Variants of a minibinder against the zinc-finger domain of an elongation factor G-binding protein

The binder covered an exposed beta strand of the target, together with the neighboring loops and a helix bearing aromatic and basic side chains. The target was an Actinomycetes protein containing the C-terminal treble-clef zinc-finger domain of elongation factor G-binding proteins, and its sequence here may represent only one domain. All structures and outcomes came from computational prediction, and none was confirmed by experiment.

Target sequence: MHALTESQIRKSLVNASMRERNALTLPADFPSLDFDDLDFLGWRDPKLPLVGYLVVPVDDRLVGIMMRQGARQPRTRPQCSFCEDVQLPNEVTFFSAKRAGAAGRKGDTVGTLLCAGFQCCANVRVRPSAIFAGDNPEAVRQRRIDALRAHVEGFARRILG

Starting binder, 63 residues: MNGRLVWEDPERNARIFILRRRGDRFEVALPIGEDVHFLSIEARSEAEAIAKGRAEVERALRR

Predicted complex (target, then binder):
């Protein structure tokens, strides 16, 4: 994705108050991020560890989403809805977000299972399945990247309503 | 899912749970695919709440 500024990130939030936009803390590694390897920007707030953020390119706009980790327990084999790799080395947990606009002001939310550290962009690039890779591991990698982008965009559209 | 299952469509992987009722306000959960939608539905009956919940399922599946 294109490199983002702090101002673009804060202004992209569709489900947060002005106070919440101003309170957003950038990722600790923000100055060293390689946006060429990102399909979306996702991170936990360094000051509020149960708060997470997504910034998702949808068509020609950015959709920023404030999320909260829920107390809901994952099933025995939780799978991330964005990257869907069942053999992930990382924890998967439940996050929820208010919907944008009037629906969110009434308390409507959407929740899903996600990589707890938002590692999806790295996960789809580093571990093509040997069973499905055959002689063309780059094609498998690209298919996983395309699927990740579609799933993340789909979630962002459901938040927008 | 905590709550009472009141409707399902297994083919589309969609369900409606009523979590709580407070007068004419139903708190519901709609597991649809891998997402769970949580909403508050204003309805005078459970049947009306289910109909409104099903309408939301249709909207979510079209996105």
């Amino acid at each position: 994705m294109h490199a983002l500024t702090e101002s673009q990130i804060r202004k992209s939030l569709v489900n947060a108050s002005m106070r919440e936009r101003n309170a957003l803390t950038l990722p600790a590694d923000f100055p060293s991020l390689d946006f060429d390897d990102l399909d979306f920007l996702g991170w936990r707030d360094p000051k509020l560890p149960l708060v997470g953020y997504l910034v998702v390119p949808v068509d020609d706009r950015l959709v920023g989403i404030m999320m909260r980790q829920g107390a809901r327990q994952p099933r025995t084999r939780p799978q991330c809805s964005f990257c869907e790799d069942v053999q992930l080395p990382n924890e998967v947990t439940f996050f929820s977000a208010k919907r944008a606009g009037a629906a969110g002001r009434k308390g409507d939310t959407v929740g899903t299972l996600l990589c707890a550290g938002f590692q999806c962009c790295a996960n789809v690039r580093v571990r093509p399945s040997a069973i499905f890779a055959g002689d063309n591991p780059e094609a498998v990698r690209q298919r996983r990247i395309d699927a990740l982008r579609a799933h993340v965009e789909g979630f962002a559209r459901r938040i927008l309503g | 899912m905590n709550g009472r299952l009141v409707w399902e469509d297994p083919e589309r992987n969609a369900r409606i749970f009523i979590l709580r009722r407070r007068g004419d306000r139903f708190e519901v959960a709609l597991p649809i695919g891998e997402d769970v939608h949580f909403l508050s539905i204003e309805a005078r009956s459970e049947a009306e709440a289910i109909a409104k919940g099903r309408a939301e399922v249709e909207r979510a599946l079209r996105r």

In the starting model, the binder's fourth strand paired with the target strand through backbone hydrogen bonds, from binder V36 to target G111 and from binder F38 to target T109. The binder's helix lay near target R99. Each variant was made from the running best, initially this design, and compared with it.

The F38E change, in the binder's fourth strand, was predicted to impair binding severely and was not kept. Phenylalanine had rested against target F94 while its backbone bonded to T109. With glutamate, the binder could not be placed reliably. A charge beside the aromatic ring may have been costly, but there were no dependable new contacts to confirm this.

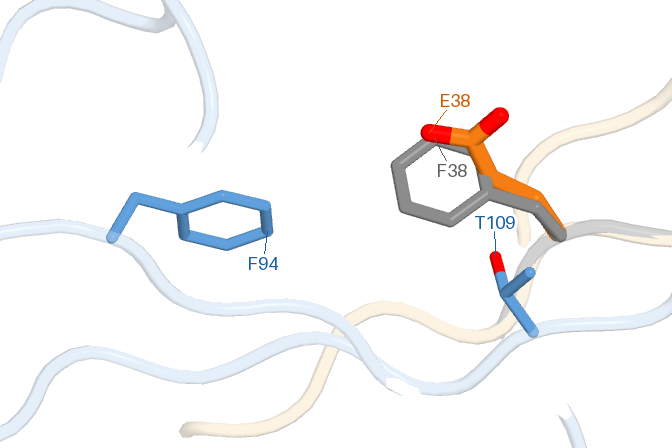
F38E laid onto the earlier pose beside target F94 and T109, with the old side chain gray, the new one orange and target residues blue. Here and below, any dashes link polar atoms that lie close in one sampled model; the text counts only contacts that most of the models share.

With F38W at the same position, the modelled interface deteriorated sharply, and the starting design remained the running best. Tryptophan preserved aromatic character, yet no convincing complex emerged. Its larger ring may have been hard to fit beside target F94 without disturbing the strand pairing.

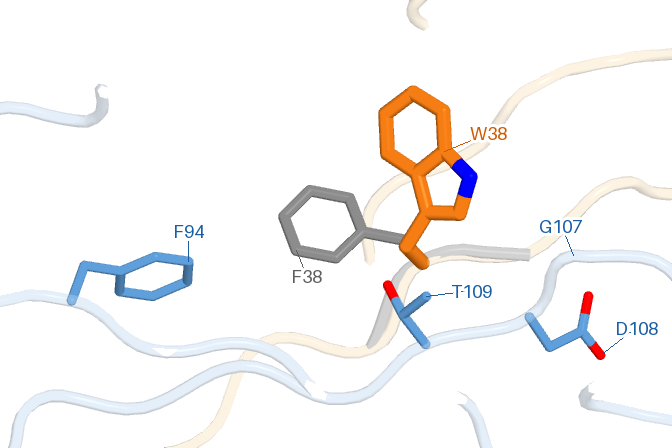
F38W superimposed on the earlier pose, with target F94, G107, D108 and T109.

The D35E variant, altered at the start of the fourth strand, was predicted to bind much more tightly and became the running best. Both acids lay against target V110 and R158 and formed a salt bridge with R158. Glutamate gave up a hydrogen bond to target T112 but reached F155, and binder R63 also settled against R158. The extra methylene probably allowed better nonpolar packing while preserving the charge pair.

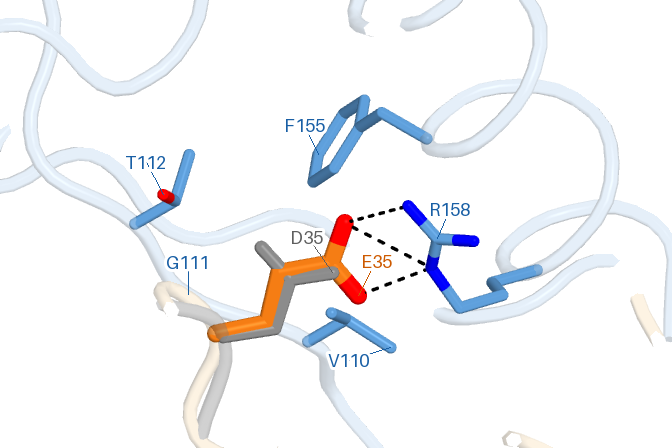
D35E among target V110, G111, T112, F155 and R158.

Combining E35K with R63K, at the binder's C terminus, was strongly disfavored by the calculation, and both were dropped. E35 had paired with target R158, and R63 had touched target R157, R158 and G161, but the variant had no reliable placement. Repulsion between lysine 35 and R158 was a plausible cause, although neither change was tested alone.

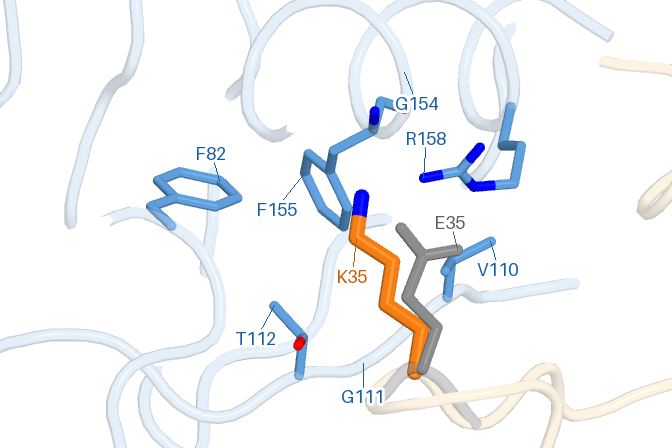
E35K overlaid on the earlier pose, near target V110, F155 and R158.

E34R, in the loop leading into the fourth strand, was predicted to strengthen binding and was carried forward. Arginine kept the contact with target S81 and the backbone hydrogen bond to T112, and added a salt bridge to E84. The starting model had put binder E34 close to that same acid, so the gain could have reflected either a new attraction or relief from repulsion.

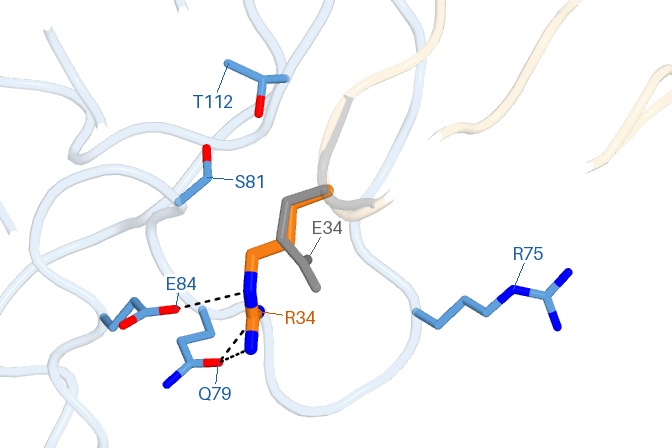
E34R with target R75, Q79, S81, E84 and T112.

When R34E was paired with the fourth-strand change H37Y, the modelled interface deteriorated greatly, and neither was retained. Position 34 lost its contacts with target S81 and E84, keeping only the backbone bond to T112. Tyrosine 37 still touched target V110 but lacked histidine's contact with R158. Restoring the acid likely explained part of the loss, while tyrosine's share remained unknown.

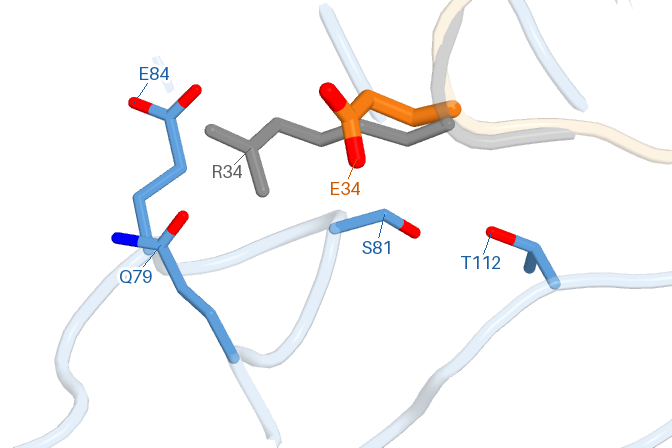
R34E beside target Q79, S81, E84 and T112.

A variant with M1R at the N terminus and E56P in the helix was predicted to bind more weakly and was set aside. M1 had no stable contact in the running best, and arginine only grazed target R75. Proline removed the salt bridge to target R99, and binder R63 lost contact with target R158. The missing charge pair or proline's tendency to disrupt helices could have been responsible, though M1R could not be excluded.

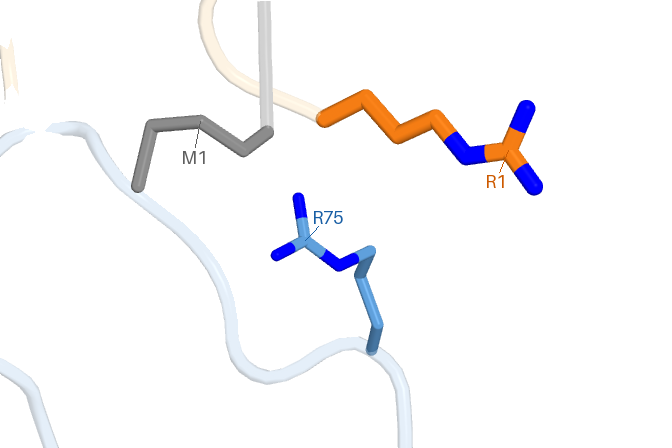
M1R and target R75.

Together, the adjacent strand changes E35D and V36Y were predicted to weaken binding greatly, leaving the running best in place. Aspartate regained the hydrogen bond to target T112 but no longer reached F155. Tyrosine kept the backbone bond to target G111 and added packing against P74, F94 and G111. Undoing the earlier change at position 35 might have accounted for the whole loss, so tyrosine could not be judged separately.

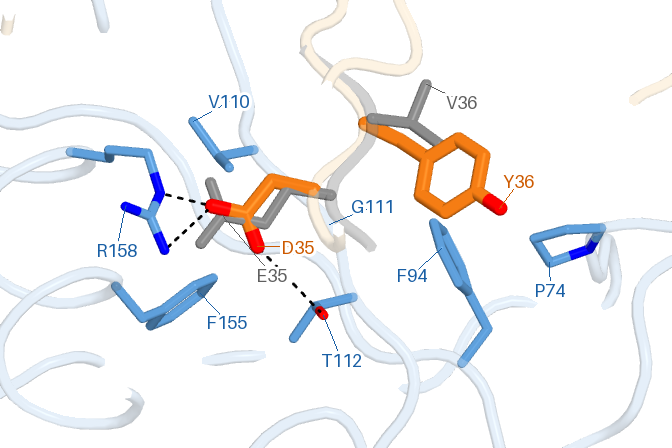
E35D and V36Y with target residues including P74, F94, T112, F155 and R158.

R34N left predicted binding about the same, so arginine stayed. Asparagine held the backbone bond to target T112 but lost both the S81 contact and the E84 salt bridge. This suggested that E34R had helped mainly by removing an acid from the vicinity of E84, with the salt bridge itself adding little.

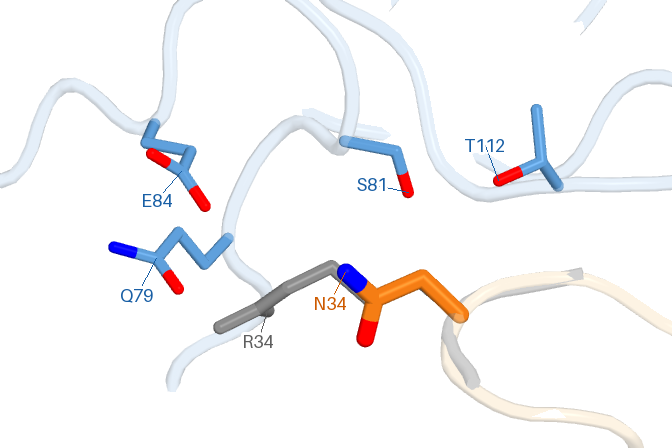
R34N near target Q79, S81, E84 and T112.

Shortening two acids at once, through E35D and E56D, was predicted to impair binding, and both glutamates were retained. D35 again lost target F155 while keeping its salt bridge to R158, and D56 no longer paired with target R99. Since the charges were unchanged, side-chain reach appeared to matter at one or both sites.

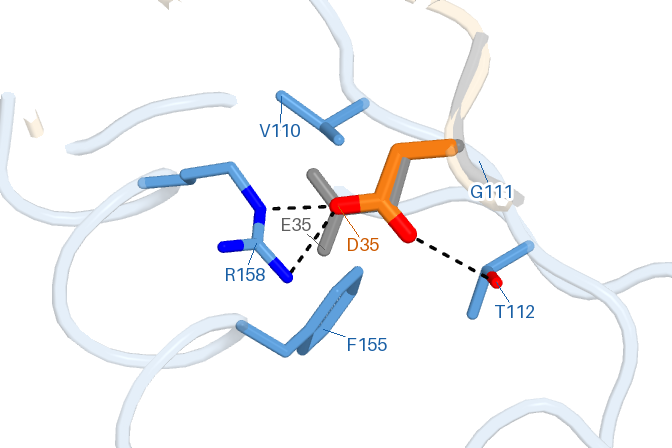
E35D alongside target V110, G111, T112, F155 and R158.

The calculation was essentially indifferent to R25Q, in the binder's third strand, and the change was not adopted. Neither arginine nor glutamine made a persistent contact with the target, consistent with a position outside the working interface.

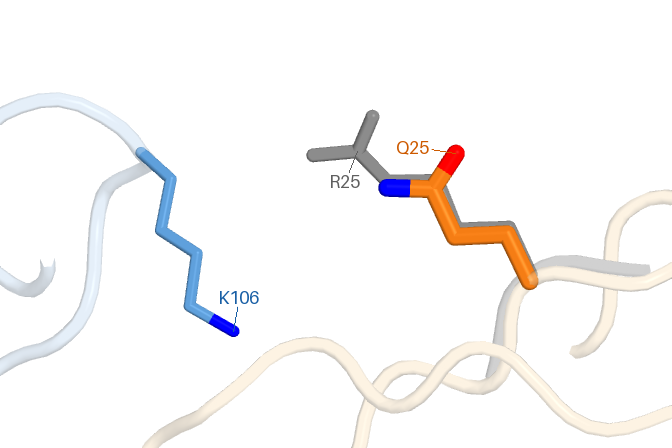
R25Q with target K106.

The V36R variant was predicted to bind far more weakly and was discarded. Valine had supplied a backbone bond to target G111 within the paired strand, whereas arginine left the binder's position uncertain. A long, positive side chain may have been poorly suited to a site near target F94 and R72.

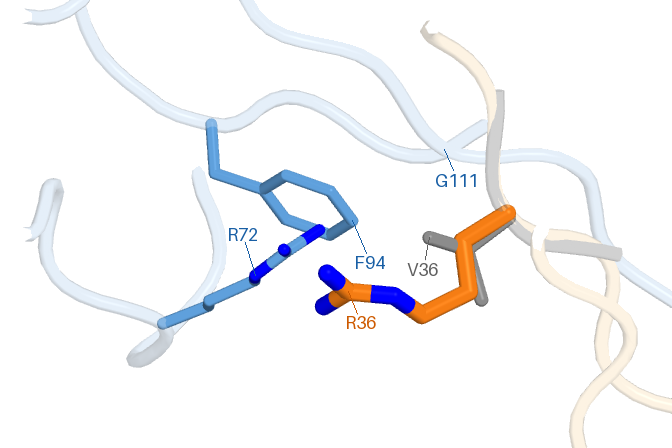
V36R placed on the earlier pose, with target R72, F94 and G111.

With F38Q, the modelled interface fared about as well as before, and phenylalanine was kept. Glutamine preserved the backbone bond to target T109 without packing against F94, so the ring seemed dispensable in this running best. The losses with F38E and F38W therefore more likely reflected charge and bulk, although those changes had been made in the starting design, which may have been less tolerant.

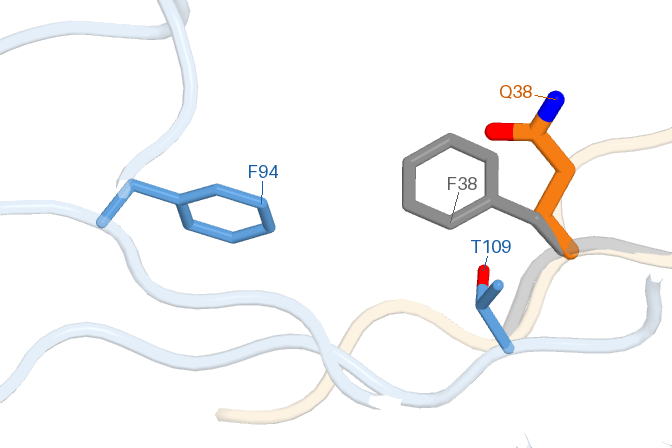
F38Q next to target F94 and T109.

V36L and L39K, both in the fourth strand, were together predicted to improve binding and entered the running best. Leucine kept the backbone bond to target G111 and reached F94, which valine had touched at the start but no longer did. Lysine maintained the packing against target D108 and added a salt bridge to it. The gain came even though binder K39 and R59 now lay near the like charge of target R99, and binder R63 lost its contact with target R158. Better nonpolar packing, the new charge pair or both could have contributed.

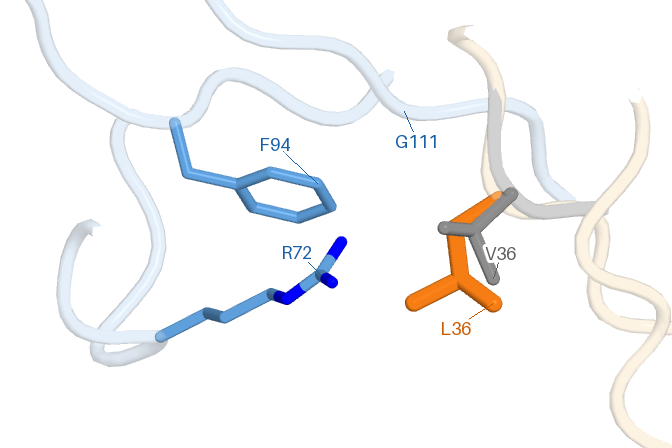
V36L among target R72, F94 and G111.

In the binder's helix, R59E was disfavored by the calculation and was not carried forward. It removed a positive charge near target R99, but also arginine's hydrogen bond to the backbone of target R158, and glutamate found no lasting partner. New contacts from binder R63 to target R157 and R158 did not compensate. The lost hydrogen bond may have mattered more than the apparent repulsion.

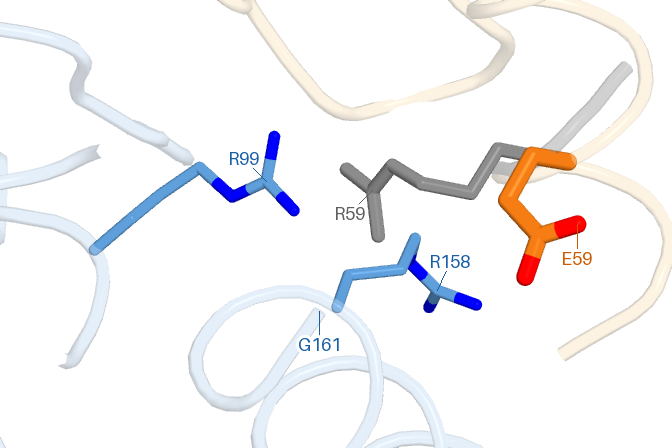
R59E with target R99, R158 and G161.

When E27R in the third strand was combined with R63Q, the modelled interface improved, and this variant became the running best. Neither old side chain had a stable target contact in the preceding model. R27 formed a hydrogen bond to the backbone of target G107, and Q63 lay against target R157 and R158. A neutral amide may have suited that basic patch better than arginine, but the two contributions were not separated.

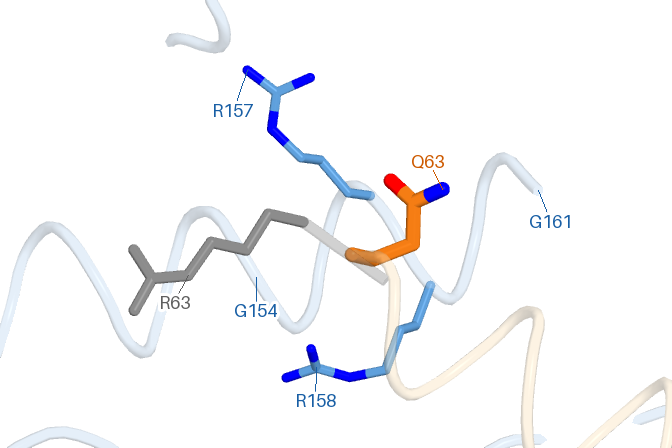
R63Q beside target G154, R157, R158 and G161.

G53A, within the helix, made no appreciable difference to predicted binding, and glycine stayed. Neither residue engaged the target. A hydrogen bond from binder R34 to target H151 disappeared without evident cost, in keeping with the earlier tolerance of asparagine at position 34.

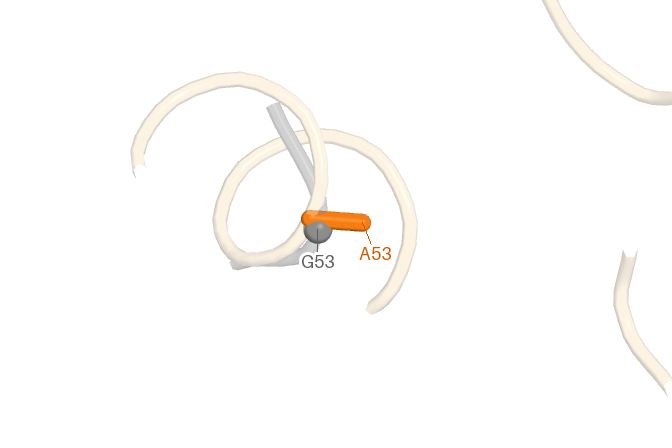
G53A, with no target residue near enough to be drawn.

The best design overall carried E27R, E34R, D35E, V36L, L39K and R63Q. It was predicted to bind much more tightly than the start, and its interface was modelled with confidence.

Final binder: MNGRLVWEDPERNARIFILRRRGDRFRVALPIGRELHFKSIEARSEAEAIAKGRAEVERALRQ

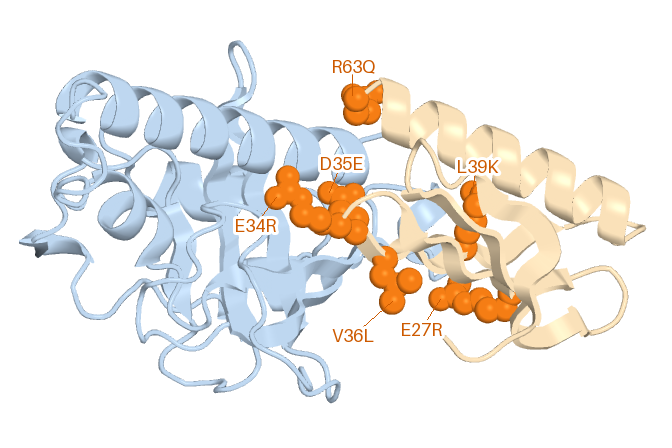
The whole final complex, with the target pale blue, the binder pale orange and the side chains that differ from the start as orange spheres.

The predictions favored a binder whose residues 34 to 40 ran along target D108 to T112, held by backbone hydrogen bonds. The clearest side-chain preference was for glutamate at binder position 35, which paired with target R158 and packed against V110. It also reached target F155 when introduced, though that contact was absent from the final model. Position 34 accepted arginine or neutral asparagine, and position 38 accepted phenylalanine or glutamine. Leucine 36 against target F94 and lysine 39 against target D108 were favored as a pair, while histidine 37 lay against target V110 and R158.

Around that strand, the predictions favored keeping arginine at binder position 59. Evidence from combined changes also supported glutamate 56 within reach of target R99, arginine 27 near the target G107 backbone, and glutamine 63 beside target R157 and R158. Single changes argued against glutamate at 34, 38 or 59, aspartate at 35, arginine at 36 and tryptophan at 38. Lysine at 35, tyrosine at 36 or 37, and proline or aspartate at 56 appeared only in disfavored pairs, so the computed case against each was less certain.